Engineer: The target is a circadian clock KaiB family protein from an unclassified Mesorhizobium: MTRKLRADAPVRLRLYVAGDSPAMQTALECRHMILQRLGSRIEIEVIDILEDRHAARSAGILAAPTLSDDTQSPPRRLVGYLGAPEDVLGHFDLLGIGATS

The starting design is an 88-residue minibinder: SLKDEVKKEVRELVEETAKKEGKPSLSNEVKERLIKDFMEIVVKNLGGDKEALKEMVETFAEAMKEIGKADILPDLLLEETLKFAAAQ

This is the structural model for those sequences.
């Protein structure tokens, strides 16, 4: 059973992007939809790999877009086309945490 | 040629992985396995020849883009592939 999130303990994800291709735009739109759905229960930091190669190298990122829960070991990640918020939320076990307000 | 045969194997690896995955995105586990399989194929056949490995990285990246899975970061993948080759 997934722990119910509270405002003082949001889920934190990172979205690694590189450039402005359609795949990156789709991933950023997916991020926006997820943030709208979950509100303060989730944070998704955008990391631009082209501006911060050290972050990409340290995290072992070889492809973009990559959405990652870096708080786990090993990290839980999705790589590539991120256009279906329901599939993304399912992967991260967040489907039961929808915004009800 | 050997390079042409290796390029064909790289493309087949990507296509087979895409066929097995019904979704447009890849889990990290699948992505890690795919990249490791790529590095094993190209290093086994071509060793640490940087120019040959660069060609294979470009082939891999193009195949991944064609199936719509991800934009590979070719400079970073080449770095990893060269490290892999040096460790063999």
């Amino acid at each position: 059973m997934t722990r119910k999130l509270r405002a003082d303990a949001p889920v934190r994800l990172r979205l690694y992007v590189a450039g402005d291709s359609p795949a990156m735009q789709t991933a950023l739109e997916c991020r926006h939809m997820i943030l709208q759905r979950l509100g303060s229960r989730i944070e998704i930091e955008v990391i631009d790999i082209l501006e911060d190669r050290h972050a990409a190298r340290s995290a072992g990122i070889l492809a973009a877009p990559t959405l990652s829960d870096d708080t786990q070991s090993p990290p839980r990640r999705l790589v590539g086309y991120l256009g279906a918020p329901e599939d993304v939320l399912g992967h991260f076990d967040l489907l039961g945490i929808g915004a009800t307000s | 040629s050997l390079k042409d045969e290796v390029k064909k194997e790289v493309r087949e690896l990507v296509e087979e992985t895409a066929k097995k995955e019904g979704k447009p995105s890849l889990s990290n586990e699948v992505k890690e396995r795919l990249i490791k399989d790529f590095m094993e194929i190209v290093v086994k056949n071509l060793g640490g020849d940087k120019e040959a490995l660069k060609e294979m990285v470009e082939t891999f990246a193009e195949a991944m883009k064609e199936i719509g899975k991800a934009d590979i970061l070719p400079d970073l993948l080449l770095e990893e592939t060269l490290k892999f080759a040096a460790a063999q």

What does the site look like?

Analyst: The binder loop carrying Leu73 lies across a hydrophobic patch formed by target Ile49, Ile61, Leu62 and Ala63. Binder helix 4 faces target Arg53 and Arg57, while binder Leu26 and Asn28 make backbone hydrogen bonds with a target strand. All structures and binding effects here are computed, so experiments might show something different.

Engineer: Is the binder swap Leu77Val worth synthesizing for tighter binding?

Analyst: No, it is predicted to bind worse. Leu77, in helix 4, only grazes target Leu62, yet with valine the design has no reliable bound arrangement. Perhaps leucine supports the binder's own packing in a way the shorter, beta-branched valine cannot. The start remains our working design.

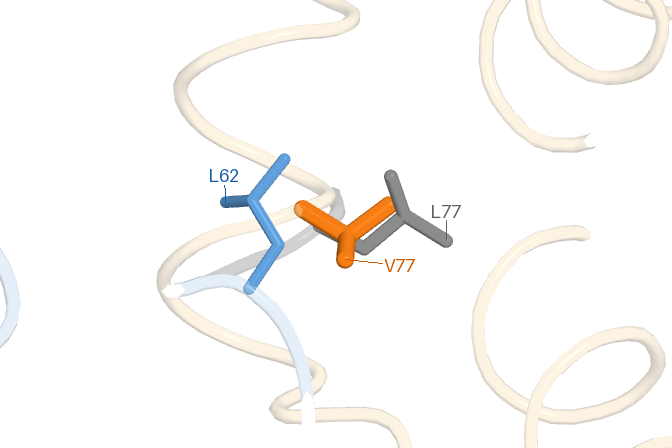
Leu77Val beside target Leu62, with the old side chain gray, the new one orange and target residues blue. Each close-up shows one of several predicted models, with close polar atoms joined by dashes; a bond that most other predictions lack is treated as absent in the text.

Engineer: In which direction does Asn28Leu push binding?

Analyst: Downward, in the prediction. Asn28, in helix 2, rests against target Arg77 and shares a backbone hydrogen bond with it. With leucine, the binder's placement becomes uncertain. Asparagine may favor the local shape that this bond needs, and it stays.

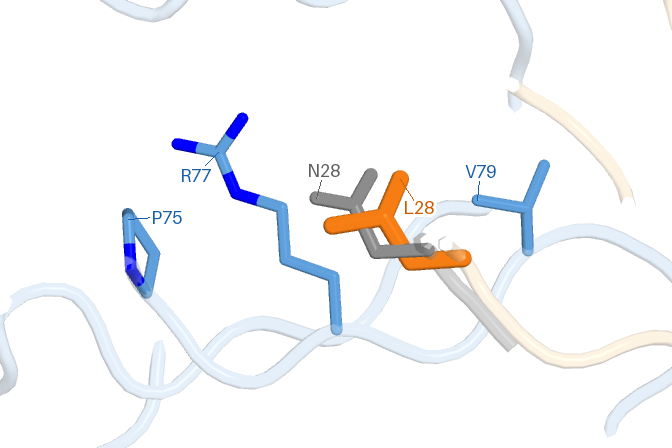
Asn28Leu with target Pro75, Arg77 and Val79.

Engineer: Tell me what Glu79Asp does to affinity.

Analyst: It leaves predicted affinity about unchanged. The shorter acid on helix 4 still forms a salt bridge with target Arg57, so either length seems to serve. Elsewhere, binder Asp71 loses its hydrogen bond to target Ser21 at no evident cost. We keep glutamate.

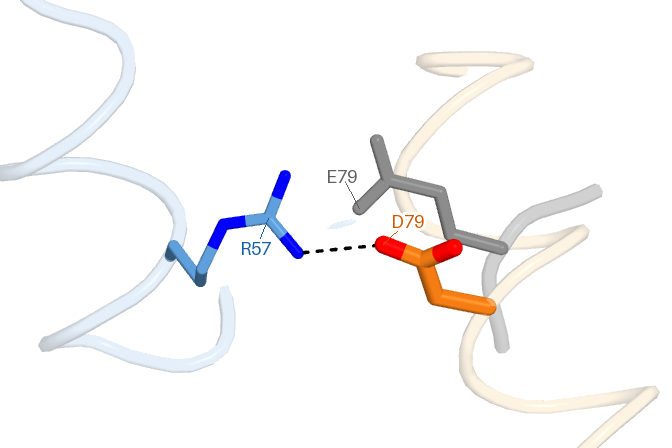
Glu79Asp beside target Arg57.

Engineer: Is Leu76Met worth making?

Analyst: Probably not; modelled binding looks unchanged. Leucine on helix 4 leans against target Arg57, whereas methionine meets target Arg53 and Ala56. One nonpolar contact apparently substitutes for another, and leucine stays.

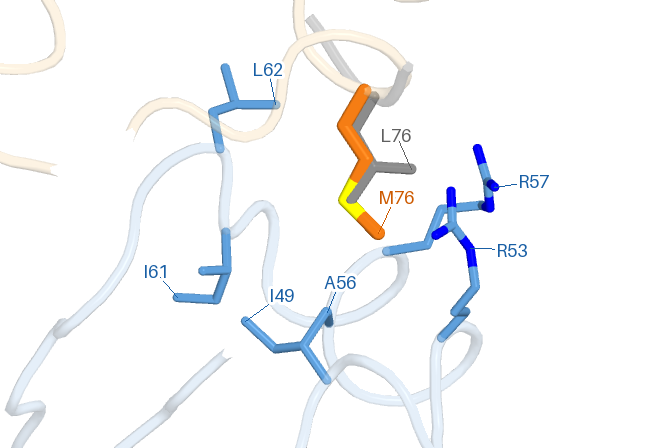
Leu76Met among target residues including Arg53, Ala56 and Arg57.

Engineer: Which way does Ala87Ser move binding?

Analyst: Nowhere much, as computed. This position near the end of helix 4 makes no lasting target contact with either side chain, so the added hydroxyl has no obvious partner there. We keep alanine.

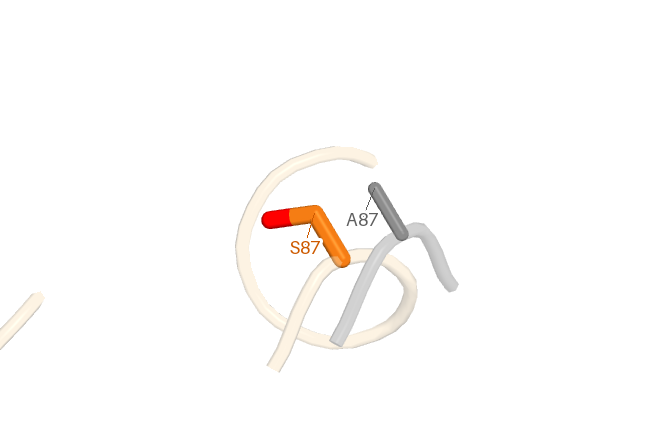
Ala87Ser, with no target residue close enough to draw.

Engineer: What does Pro24Leu do to affinity?

Analyst: Expected affinity stays about level. The loop proline sits against target Tyr81, which leucine only brushes, and binder Lys69 loses its backbone hydrogen bond to that tyrosine. The contacts don't explain why these losses cost so little. Proline stays.

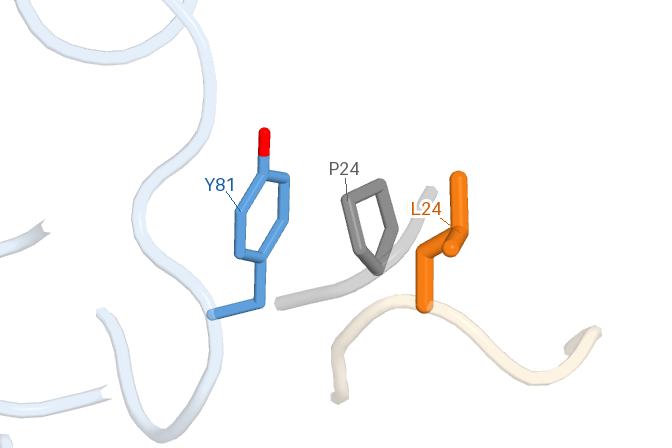
Pro24Leu beside target Tyr81.

Engineer: Would Leu73Arg be worth synthesizing?

Analyst: No, predicted binding is far worse. Leu73 nestles among target Ile49, Ile61, Leu62 and Ala63, and its backbone hydrogen-bonds to that of Leu62. Arginine yields no dependable complex, plausibly because a long, charged side chain is costly to bury there. It is dropped.

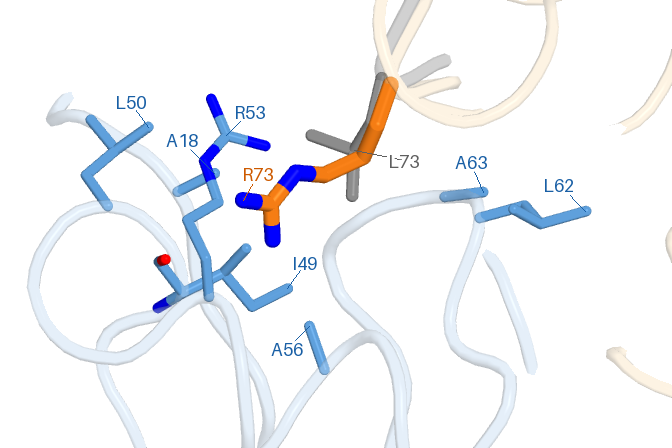
Leu73Arg laid onto the earlier design's pose, near target Ile49, Arg53, Leu62 and Ala63.

Engineer: Where does Leu73Lys push binding?

Analyst: Steeply downward, by prediction. Leucine's fit against the target patch gives way to an uncertain placement. Lysine's hydrocarbon stem apparently cannot make up for taking its charged tip out of water. The working design is still the start.

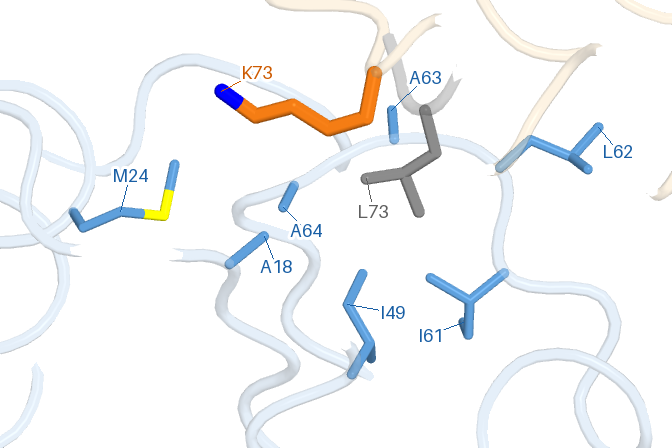
Leu73Lys among target residues including Ile49, Ile61, Leu62 and Ala63.

Engineer: Tell me what Leu73Ile does to affinity.

Analyst: It raises predicted affinity. Isoleucine retains the contacts with target Ile49, Leu62 and Ala63 and the backbone bond, though it no longer meets target Ile61. The contacts alone don't explain the gain; branching nearer the backbone may suit the patch or steady the loop. Ile73 enters the working design.

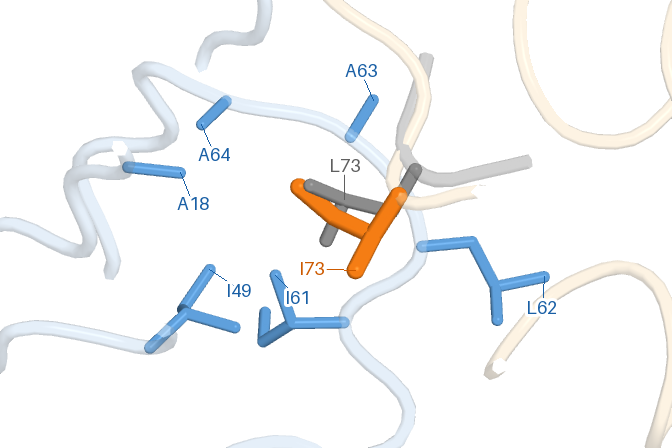
Leu73Ile with target residues including Ile49, Ile61, Leu62 and Ala63.

Engineer: Is adding Asp75Asn worthwhile for tighter binding?

Analyst: No, it is expected to bind worse. Asp75 on helix 4 forms a salt bridge with target Arg53, which asparagine hardly touches. Since the two side chains are similar in size, the lost charge is the likely cause. Aspartate stays.

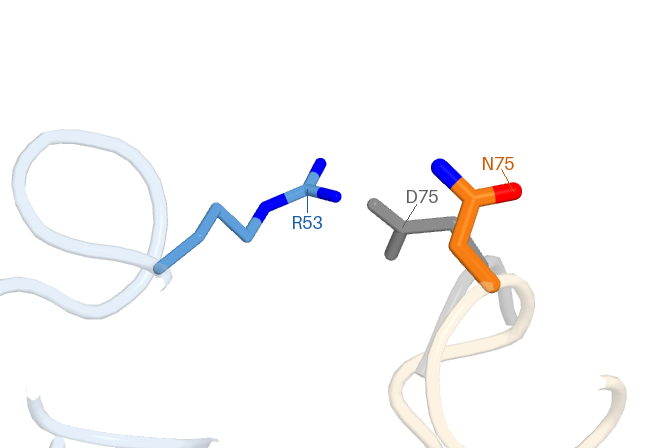
Asp75Asn beside target Arg53.

Engineer: In which direction does Ile73Tyr take binding?

Analyst: Far downward, as modelled. Where isoleucine fits against target Ile49, Leu62 and Ala63, tyrosine leaves the binder without a convincing position. Its hydroxyl-bearing ring is probably too bulky for the space, so we keep isoleucine.

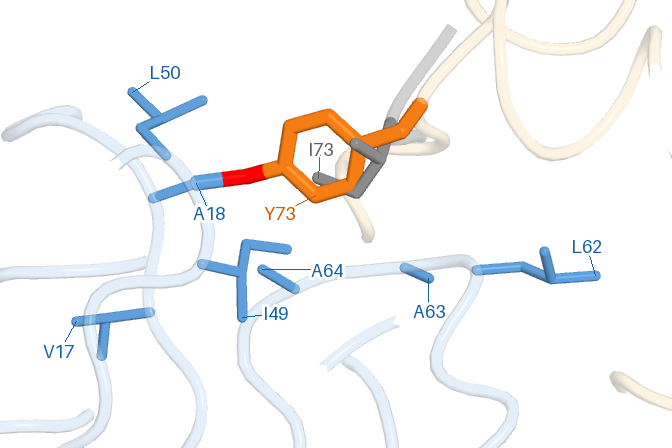
Ile73Tyr near target Ala18, Ile49, Leu62 and Ala63.

Engineer: And what does Ile73Val do to affinity?

Analyst: It lowers computed affinity. Valine preserves the backbone bond and the packing with target Ile49 and Leu62, but loses target Ala63. Being one carbon smaller, it seems to underfill the patch. Isoleucine stays.

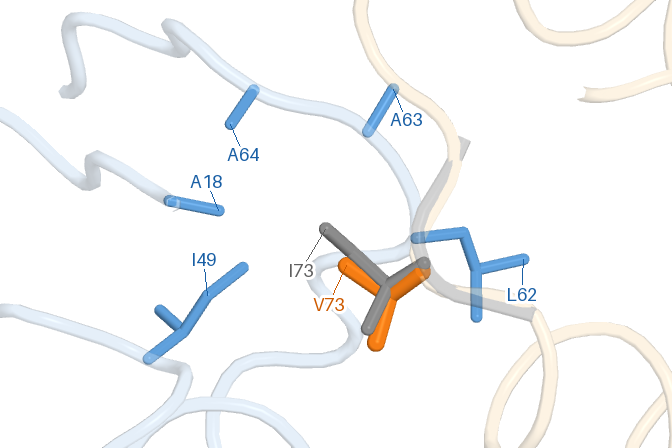
Ile73Val with target residues including Ile49, Leu62 and Ala63.

Engineer: Is the Ile72Lys design worth making?

Analyst: No, it is predicted to bind far worse. Ile72 only skims target Leu62 and Ala63, yet lysine leaves no trustworthy bound structure. Such light contacts don't account for that; a hydrophobic residue here may brace the loop that presents binder Ile73. We keep Ile72.

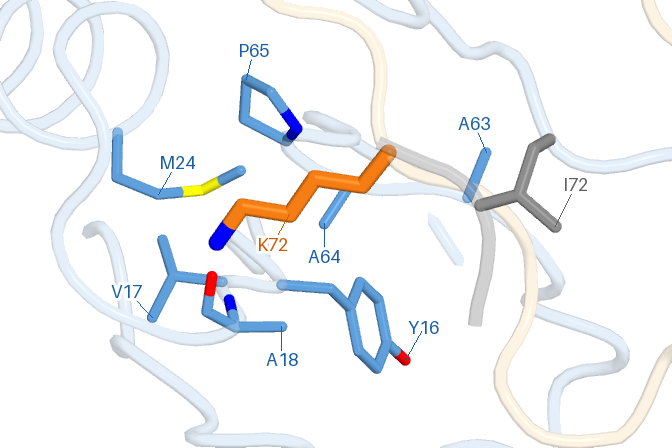
Ile72Lys laid onto the earlier design's pose, near target Met24, Ala63 and Ala64.

Engineer: Which way does Leu77Gln push binding?

Analyst: Sharply downward, in the prediction. As with valine, replacing a leucine that scarcely meets target Leu62 leaves the complex uncertain. Both results suggest that the binder needs leucine's shape and hydrophobicity to support this face. The swap is dropped.

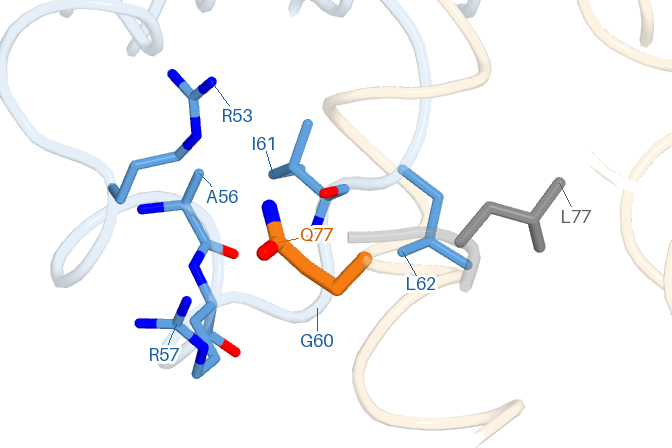
Leu77Gln laid onto the earlier design's pose, near target Arg57, Ile61 and Leu62.

Engineer: Tell me what Ile73Asn does to affinity.

Analyst: It greatly lowers expected affinity. Isoleucine's packing with target Ile49, Leu62 and Ala63 gives way to no well-defined arrangement. Asparagine is neutral and compact, so its polar amide is probably a poor match for this greasy surface. Isoleucine stays.

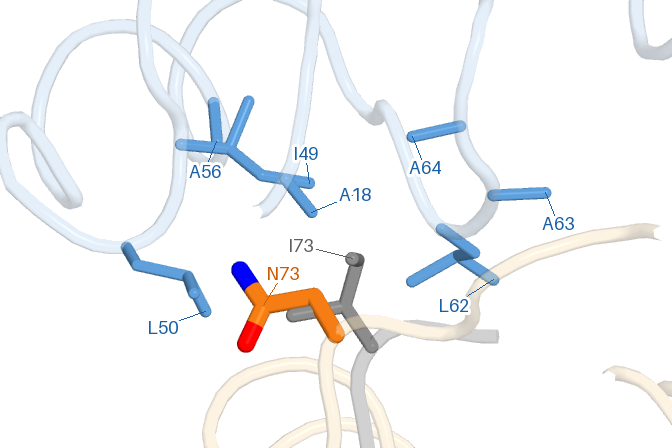
Ile73Asn among target residues including Ile49, Leu62 and Ala63.

Engineer: Is Lys31Phe worth synthesizing?

Analyst: Yes, likely worth it: predicted binding is far better. Lys31, in helix 2, lies against target Val79. Phenylalanine keeps that contact and also reaches target Leu62 and Ala63, which binder Ile73 touches too. The ring plausibly joins these into one hydrophobic surface without burying a charge. Phe31 joins the working design.

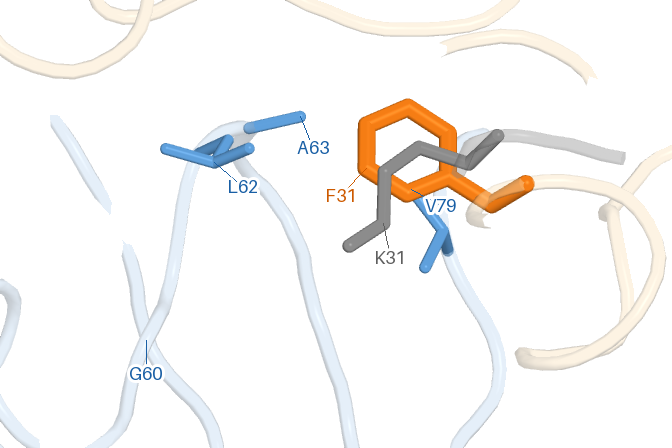
Lys31Phe with target Gly60, Leu62, Ala63 and Val79.

Engineer: Where does Lys69Met move binding?

Analyst: Nowhere appreciable, as computed. The loop lysine has a backbone hydrogen bond with target Tyr81, while methionine makes only glancing contact with target Val79, Gly80 and Tyr81. As with Pro24Leu, that bond appears dispensable. We keep lysine.

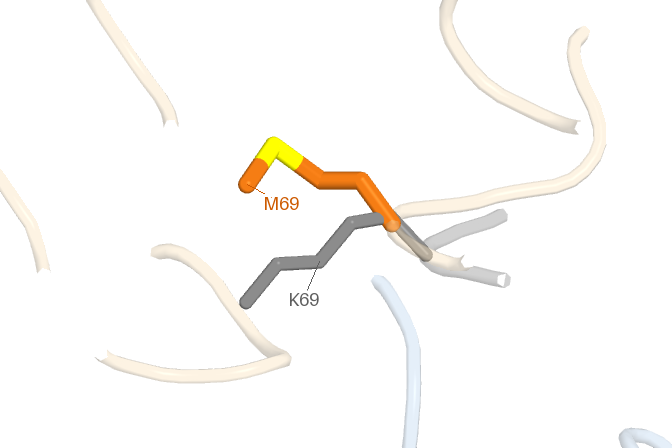
Lys69Met, with no target residue near enough to draw.

Engineer: What does Pro24Tyr do to affinity?

Analyst: It leaves predicted affinity about the same. Packing at this loop position shifts from target Tyr81 to target Leu82 and Gly83. Binder Ser25 also gains contact with target Gly80, and binder Asp71 now touches and hydrogen-bonds to target Tyr81. Losing proline's rigidity might offset those additions. Proline stays.

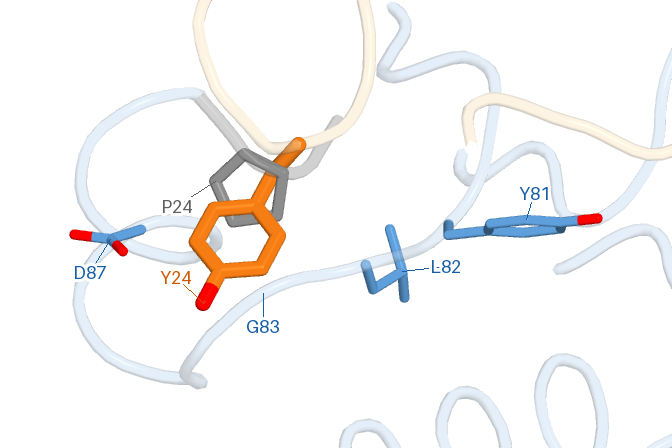
Pro24Tyr with target Tyr81, Leu82, Gly83 and Asp87.

Engineer: Which design is best overall?

Analyst: The one carrying Leu73Ile and Lys31Phe, which has a confidently modelled interface and is predicted to bind far better than the start: SLKDEVKKEVRELVEETAKKEGKPSLSNEVFERLIKDFMEIVVKNLGGDKEALKEMVETFAEAMKEIGKADIIPDLLLEETLKFAAAQ

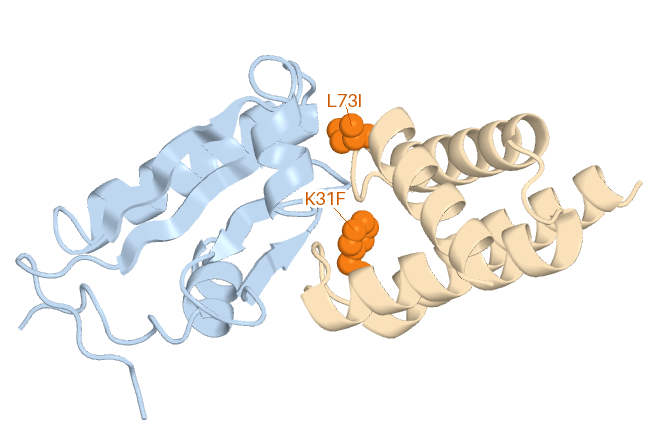
The final complex, with the target pale blue, the binder pale orange, and the Lys31Phe and Leu73Ile side chains as orange spheres.

Engineer: So what does this target want from a binder?

Analyst: The predictions favor closely fitted hydrophobic cover around target Leu62 and Ala63. Phenylalanine at binder position 31 extends that cover to target Val79, and isoleucine at 73 extends it to target Ile49. At 73, leucine comes second and valine seems too small, while charged, polar and bulky aromatic replacements fare far worse.

Around that center, they favor an acid at binder 75 facing target Arg53. Either acid serves at binder 79 opposite target Arg57, and leucine or methionine at binder 76. The swaps at binder 24, 69 and 87 make little difference. The predictions argue for preserving Asn28 beside the target strand, and against putting charged or polar groups in place of binder Ile72 and Leu77, however lightly those two touch the target.